# Changing a nanobody against a TonB C-terminal domain-containing protein

The target is a TonB C-terminal domain-containing protein.

Target sequence: MHLIDRIQPNYPPIARAVGVQGQVILRAIISRQGTIANLQVVSGHPMLVKAAVDAVKQWRYRPYVLNGQPVEVETQITVNFLLSGG

Starting nanobody, numbered sequentially along the chain: QVQLQESGGGLVQPGGSLRLSCAASGSTSGFLLMGWYRQPPGKQREWVATIYSNGRIFYADSVKGRFAISRDNAKNTVYLQMNDLKPEDTAVYYCNALDMDELSWGQGTQVTVSS

In silico complex, binder last:
């Protein structure tokens, strides 16, 4: 599956102020149209999750086609939050 | 649309316990997480505890072992059991809940731990 449109997350100011970094891992259902249909949080620091969700819900993928028909697919998405020097 | 109502705050002596509740209302379903933050006097709001829709729980180091978060998905309610309370736990406690669209906050409930 190929990501067509990727929106970068905004680093949450509170998380930056206290030095919170890391990965947010989401499980998504990619719709027949290539949009995000469902999200679940697999892991990630709570201060980072909203920023990751806000970005990922806007992402677009190339629809997956099976036997000439677009189908829903499940994928895992990793969003990284890194501070300068971290 | 989503509204959160905290309750259970109050005045307690050091070593005491309180149980906070936060009921979500509105037509929202599928909260990705619910949790608690607190704002001590003169300080910034700080994260306390979070429970994810898959049941995974995270705590701030300062409350780990003393606080327990839980949720009742049927009632869209999150709870914070606070044990062995200390003066530094004095704060306004806010619940929050995140769905696909936005993060919603309650109005806050005061917890005061004083001898």
């Amino acid at each position: 599956m190929h990501l067509i449109d990727r929106i970068q997350p905004n680093y949450p100011p509170i998380a930056r102020a206290v030095g919170v970094q890391g990965q947010v891992i989401l499980r998504a259902i990619i719709s027949r149209q290539g949009t995000i249909a469902n999200l679940q949080v697999v892991s990630g620091h709570p201060m980072l999750v909203k920023a990751a969700v806000d970005a990922v819900k806007q992402w677009r993928y190339r629809p997956y086609v099976l036997n000439g028909q677009p189908v829903e697919v499940e994928t895992q998405i990793t969003v990284n939050f890194l501070l300068s020097g971290g | 649309q989503v509204q959160l109502q905290e309750s259970g705050g109050g005045l307690v002596q050091p070593g005491g316990s309180l149980r906070l509740s936060c009921a979500a209302s509105g037509s929202t379903s599928g909260f990705l997480l619910m949790g608690w933050y607190r704002q001590p006097p003169g300080k910034q709001r700080e994260w306390v505890a979070t429970i994810y829709s898959n049941g995974r729980i995270f705590y701030a180091d300062s409350v780990k072992g003393r606080f327990a978060i839980s949720r009742d998905n049927a009632k869209n309610t999150v709870y914070l059991q606070m044990n062995d309370l200390k003066p530094e736990d004095t704060a306004v406690y806010y619940c929050n809940a995140l769905d696909m669209d936005e993060l919603s906050w309650g109005q806050g409930t005061q917890v005061t731990v004083s001898s």

Every structure and every change in binding described here is predicted, not measured.

## L103G

Q: If we make L103G, do we lose predicted affinity?

A: Yes, predicted affinity falls, so the starting design remains our reference, the best design so far. The binder's L103, in CDR3, rests against K50 on a target helix. Glycine has no side chain to offer that lysine, and the model cannot place this candidate with confidence.

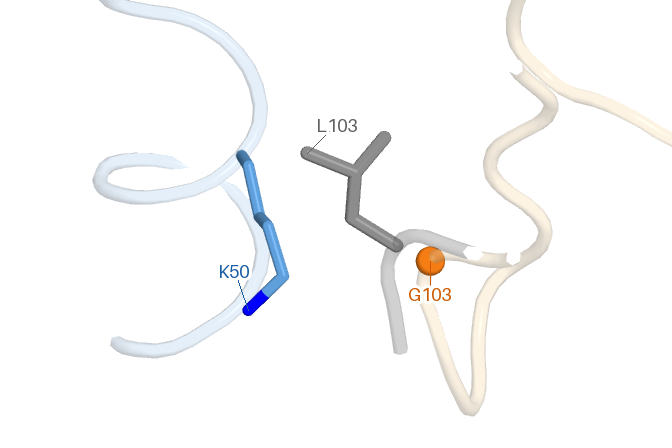
L103G beside target K50, with the old side chain in gray, the new one in orange and target residues in blue. In every panel, a dashed line is a polar contact in that particular model; the description keeps to bonds found in a majority of the models.

## R56K

Q: Does R56K represent an improvement in predicted binding?

A: No, it is neither better nor worse, and R56 stays. This CDR2 arginine hydrogen-bonds to the backbone of target V42 and leans on S43. Lysine only grazes both, which suggests that these contacts contribute little.

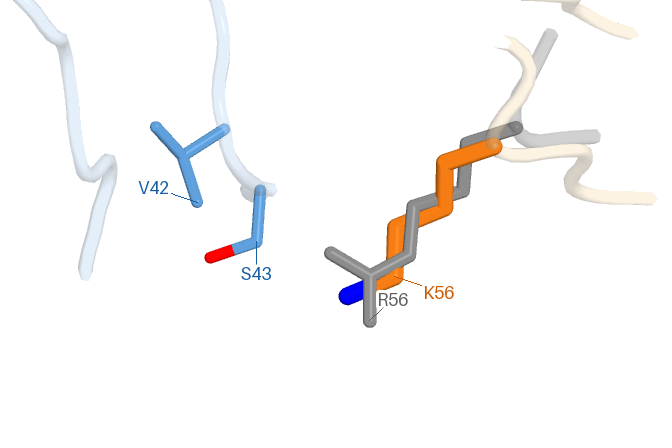
R56K with target V42 and S43.

## L103E

Q: Is L103E an improvement over the reference in modelled binding?

A: Yes, an improvement, and it becomes the reference. Like leucine, the binder's glutamate lies against target K50, but it also brings a negative charge near the positive lysine. That attraction is a plausible reason for the gain, although no salt bridge appears in the model.

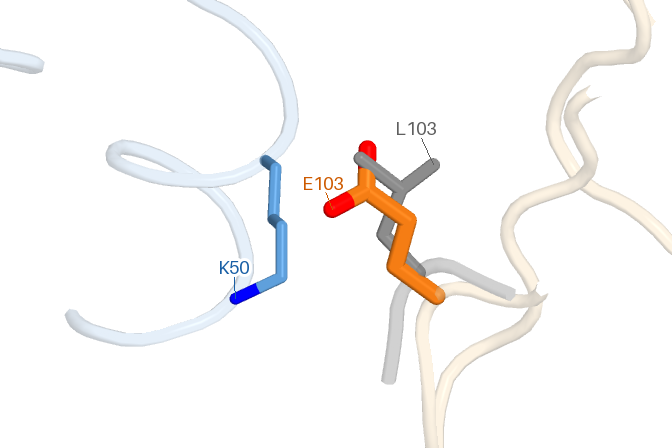
L103E with target K50.

## R56N

Q: With R56N, is the binder expected to become less sticky toward the target?

A: No, about equally sticky, so the reference stands. In the current model, the binder's R56 only brushes target V42 and S43. Asparagine hydrogen-bonds to the V42 backbone, while the binder's M100 loses touch with target N38. Position 56 seems to need neither length nor a positive charge.

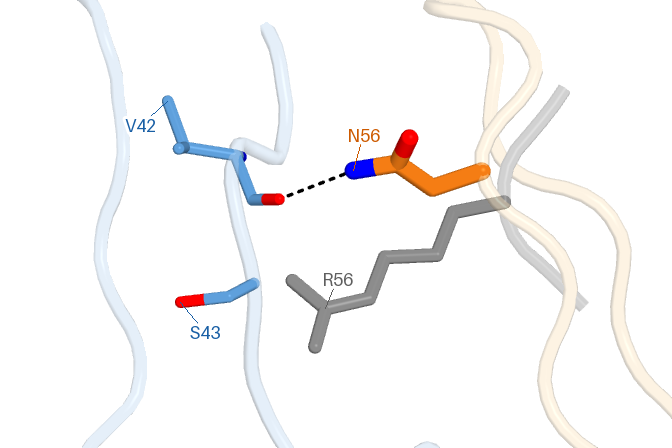
R56N with target V42 and S43.

## Y52R

Q: Is Y52R predicted to be worse at binding than the reference?

A: Yes, much worse, and it is dropped. The binder's Y52, in CDR2, sits against V41 on a target strand and V49 on a helix, and hydrogen-bonds to the backbone of G44. With arginine, no reliable bound arrangement emerges. A flexible, charged side chain is probably a poor partner for these greasy valines.

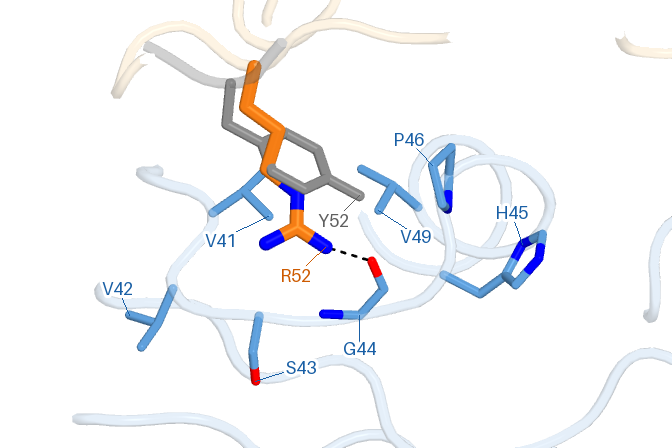
Y52R with the target stretch from V41 to P46, plus V49.

## Y52F

Q: Does Y52F raise, lower or preserve predicted binding?

A: It raises it, and the reference now carries L103E/Y52F. Removing the hydroxyl gives up the hydrogen bond to target G44, but the ring keeps V41 and V49 and adds P46. Elsewhere, binder L32 gains target V41, binder L98 gains target V49, and binder M100 trades target L39 for I36. A purely nonpolar ring appears to settle better into this hydrophobic patch.

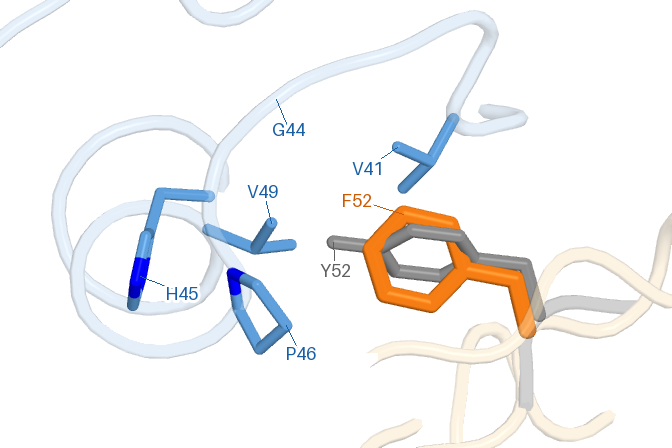
Y52F with target V41, G44, H45, P46 and V49.

## L98I

Q: If we make L98I, do we lose affinity in the model?

A: Yes, modelled affinity falls sharply, so L98 stays. At this CDR3 position, both residues press against target V49 and K50. However, the binder's F52 and F58 both lose target P46, and its M100 swaps target I36 for L39. Isoleucine branches closer to the backbone, which may nudge the binder enough to disturb packing some distance away.

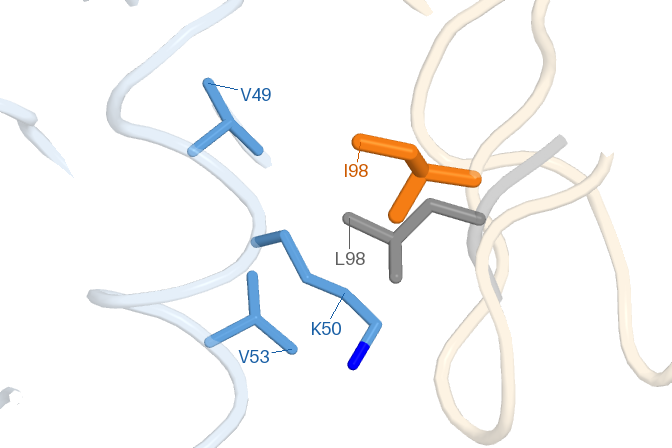
L98I with target V49, K50 and V53.

## L32Y

Q: Does L32Y represent an improvement in computed binding?

A: No, a large regression, and we keep leucine. The binder's L32, in CDR1, nestles against target V41 and V53, spanning strand and helix. With tyrosine, the docking becomes uncertain. The larger ring and its polar tip may not fit that space.

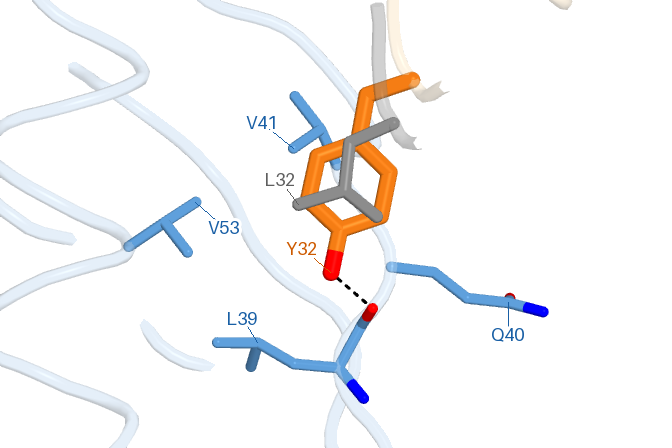
L32Y with target L39, Q40, V41 and V53.

## D101E

Q: Is D101E an improvement over the reference in predicted binding?

A: No, it's a step backward, and D101 stays. This CDR3 aspartate hydrogen-bonds to target K57 through its own backbone, whereas glutamate scarcely reaches K57. The binder's M100 also shifts from target I36 to L39. Since the charge is unchanged, the longer side chain may be altering how the loop sits.

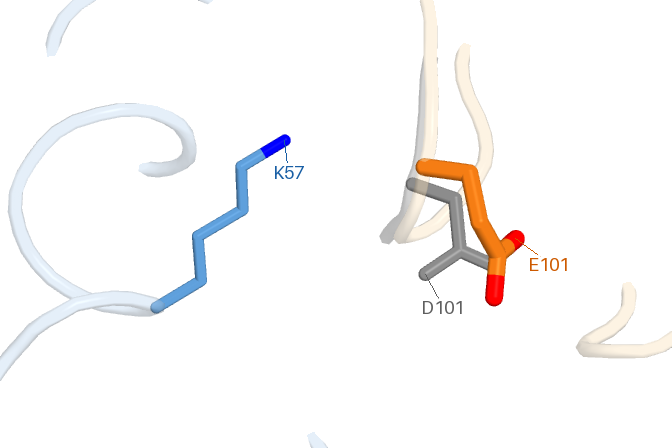
D101E with target K57.

## S53N

Q: With S53N, is the binder predicted to become less sticky?

A: Yes, less sticky, so the change is discarded. The binder's S53, in CDR2, hydrogen-bonds to Q40 on the target strand, while asparagine finds no lasting partner. Both are polar, but serine's short reach seems to suit the spacing.

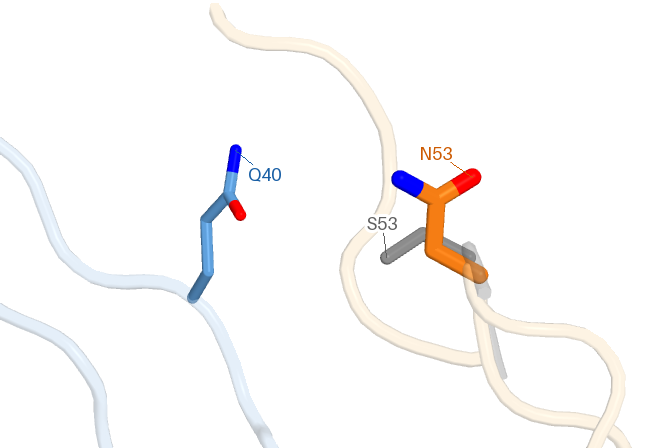
S53N with target Q40.

## L32G

Q: Is L32G expected to be worse at binding than the reference?

A: Yes, far worse, and the reference holds. Glycine removes the binder side chain that spans target V41 and V53, and the model no longer settles on a trustworthy complex. An unfilled hydrophobic space and a floppier CDR1 could both contribute.

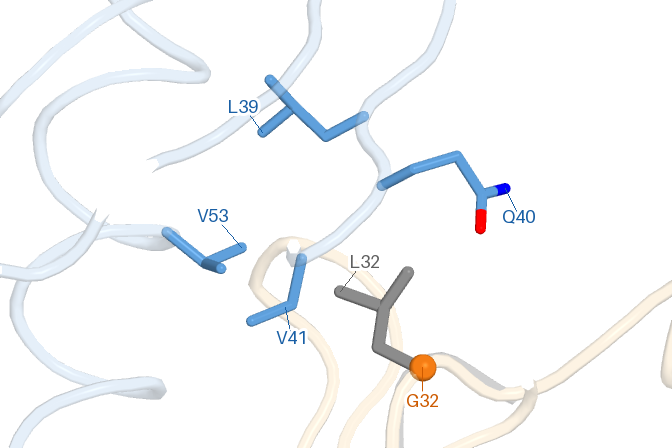
L32G, laid onto the earlier design's pose, with target L39, Q40, V41 and V53.

## M100Y

Q: Does M100Y raise, lower or preserve modelled binding?

A: It lowers it, and M100 stays. This CDR3 methionine lies along target I36, A37 and N38, with its backbone hydrogen-bonded to K57. Tyrosine keeps that bond, adds one to the I36 backbone, and packs against L39 and K57 instead. These contacts look reasonable and do not explain the loss, though a flexible methionine may adapt better than a rigid ring.

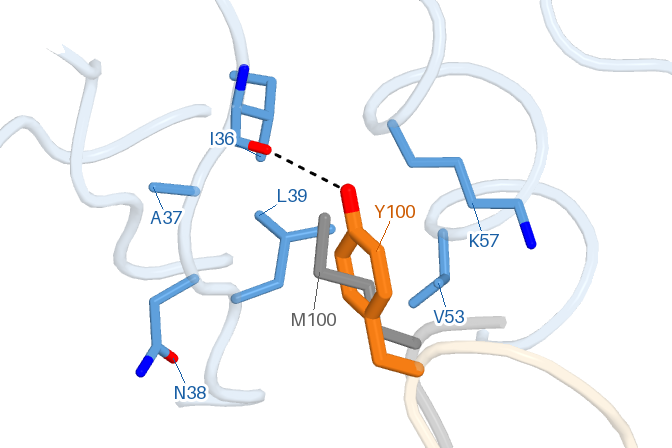
M100Y with target I36, A37, N38, L39, V53 and K57.

## L32S

Q: If we make L32S, do we lose computed affinity?

A: Yes, computed affinity drops steeply, and leucine is retained. A small polar serine on the binder cannot cover target V41 and V53 as leucine does, and the placement is again unreliable. Together with tyrosine and glycine, this points to a site that wants a medium-sized nonpolar side chain.

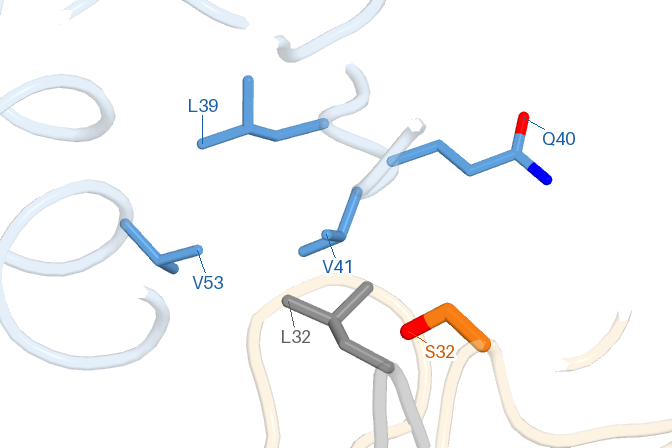
L32S with target L39, Q40, V41 and V53.

## F52N

Q: Does F52N represent an improvement in predicted binding?

A: No, a severe regression, so F52 stays. The binder's ring covers target V41, P46 and V49, and with asparagine the model finds no convincing way to dock. Like arginine, it replaces a broad aromatic face with polar groups, which probably serve this patch poorly.

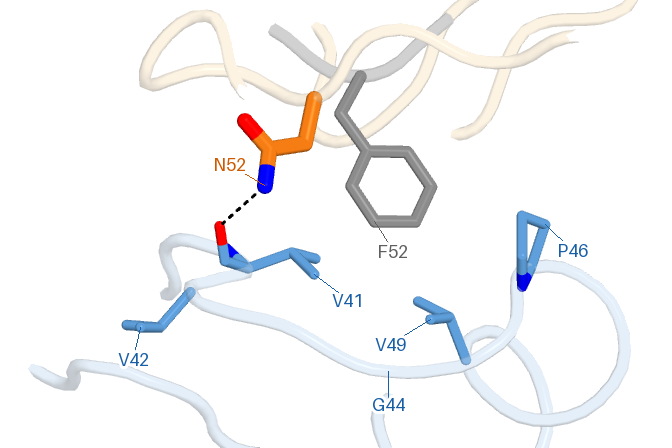
F52N with target V41, V42, G44, P46 and V49.

## F58Y

Q: Is F58Y an improvement over the reference in computed binding?

A: Yes, a large improvement, and the reference becomes L103E/Y52F/F58Y. The binder's F58, in CDR2, rests on target P46. Tyrosine keeps that contact and also packs against G44 and hydrogen-bonds to its backbone. Meanwhile, binder N54 gains a hydrogen bond to the target V42 backbone, binder R56 settles against target S43, and binder M100 picks up target L39.

The new hydroxyl seems to anchor CDR2 along the target's strand and loop. G44 lost a hydrogen-bond partner with Y52F and now has one again, apparently from a better-suited position.

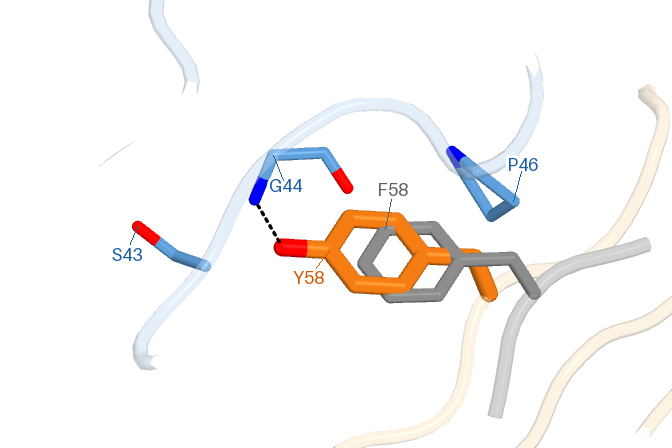
F58Y with target S43, G44 and P46.

## R56K, with Y58 in place

Q: With R56K on this reference, is the binder expected to become less sticky?

A: No, about equally sticky, and R56 is kept. Lysine preserves arginine's hydrogen bond to the target V42 backbone but lets go of S43. Position 56 looks tolerant in this setting too.

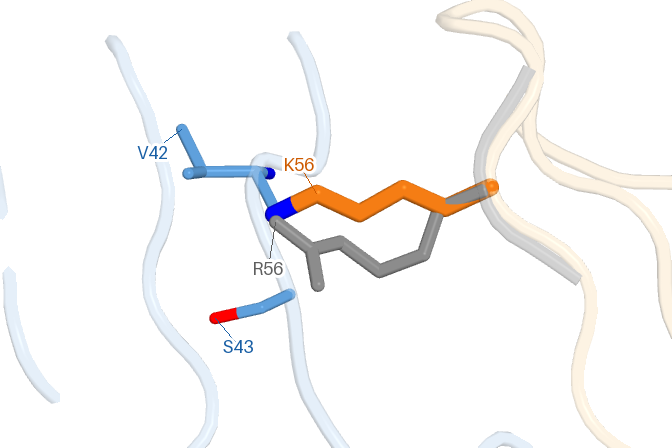
R56K with target V42 and S43.

## T28V

Q: Is T28V predicted to be worse at binding than the reference?

A: No, it is roughly equivalent, and the reference is unchanged. Neither threonine nor valine at this CDR1 position makes a persistent contact with the target, so trading a hydroxyl for a methyl probably has little to act on.

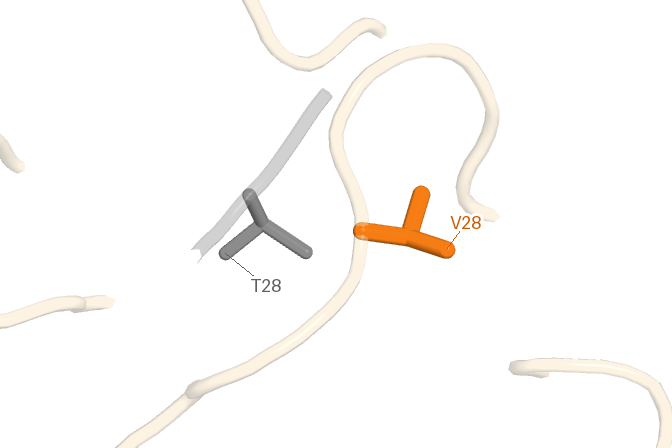
T28V, with the old binder laid onto the new pose and no target residue close enough to be drawn.

## D99T

Q: Does D99T raise, lower or preserve predicted binding?

A: It preserves it, and is not carried forward. The binder's D99, in CDR3, has no stable target contact, and threonine merely skims target V53. The binder's M100 gains packing against target K57, without an evident benefit.

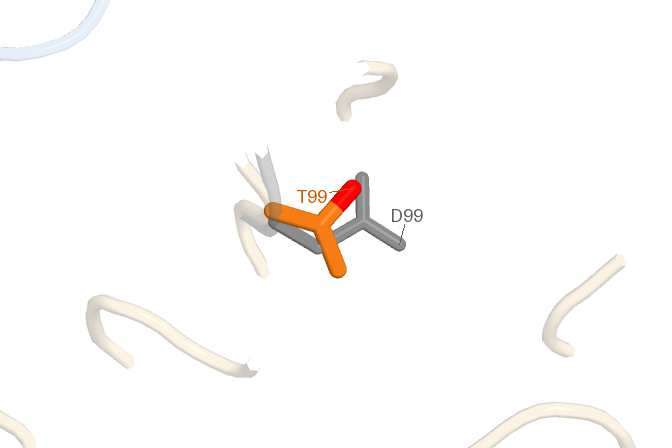
D99T, with no target residue close enough to be drawn.

## What the target wants

The best design carries Y52F/F58Y/L103E. It is predicted to bind far better than the start, and its interface is modelled with confidence.

Final sequence: QVQLQESGGGLVQPGGSLRLSCAASGSTSGFLLMGWYRQPPGKQREWVATIFSNGRIYYADSVKGRFAISRDNAKNTVYLQMNDLKPEDTAVYYCNALDMDEESWGQGTQVTVSS

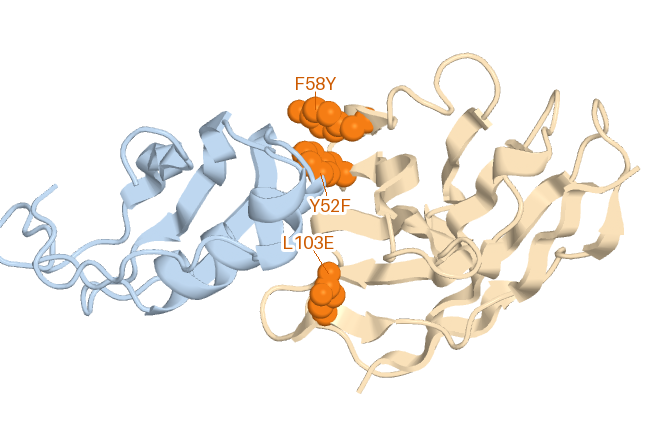
The final complex, with the target in pale blue, the binder in pale orange and the side chains that differ from the start as orange spheres.

The predictions favor closely fitted nonpolar side chains over target V41, P46, V49 and V53. On the binder, that means leucine at 32, phenylalanine at 52 and leucine at 98. Binder L33, W47 and T50 also line this surface, but were never varied.

Around that core, they favor well-placed polar groups on the binder: tyrosine at 58 for the target's G44 backbone, serine at 53 for target Q40, and glutamate at 103 beside target K50. Binder M100 and D101, whose backbones hold target K57, do better than the replacements tried. Binder positions 28, 56 and 99 tolerate the changes tested.

The models argue most strongly against arginine or asparagine at 52, a tiny or bulky residue at 32, and isoleucine at 98. They also disfavor glycine at 103, tyrosine at 100, and lengthening the side chain at 53 or 101.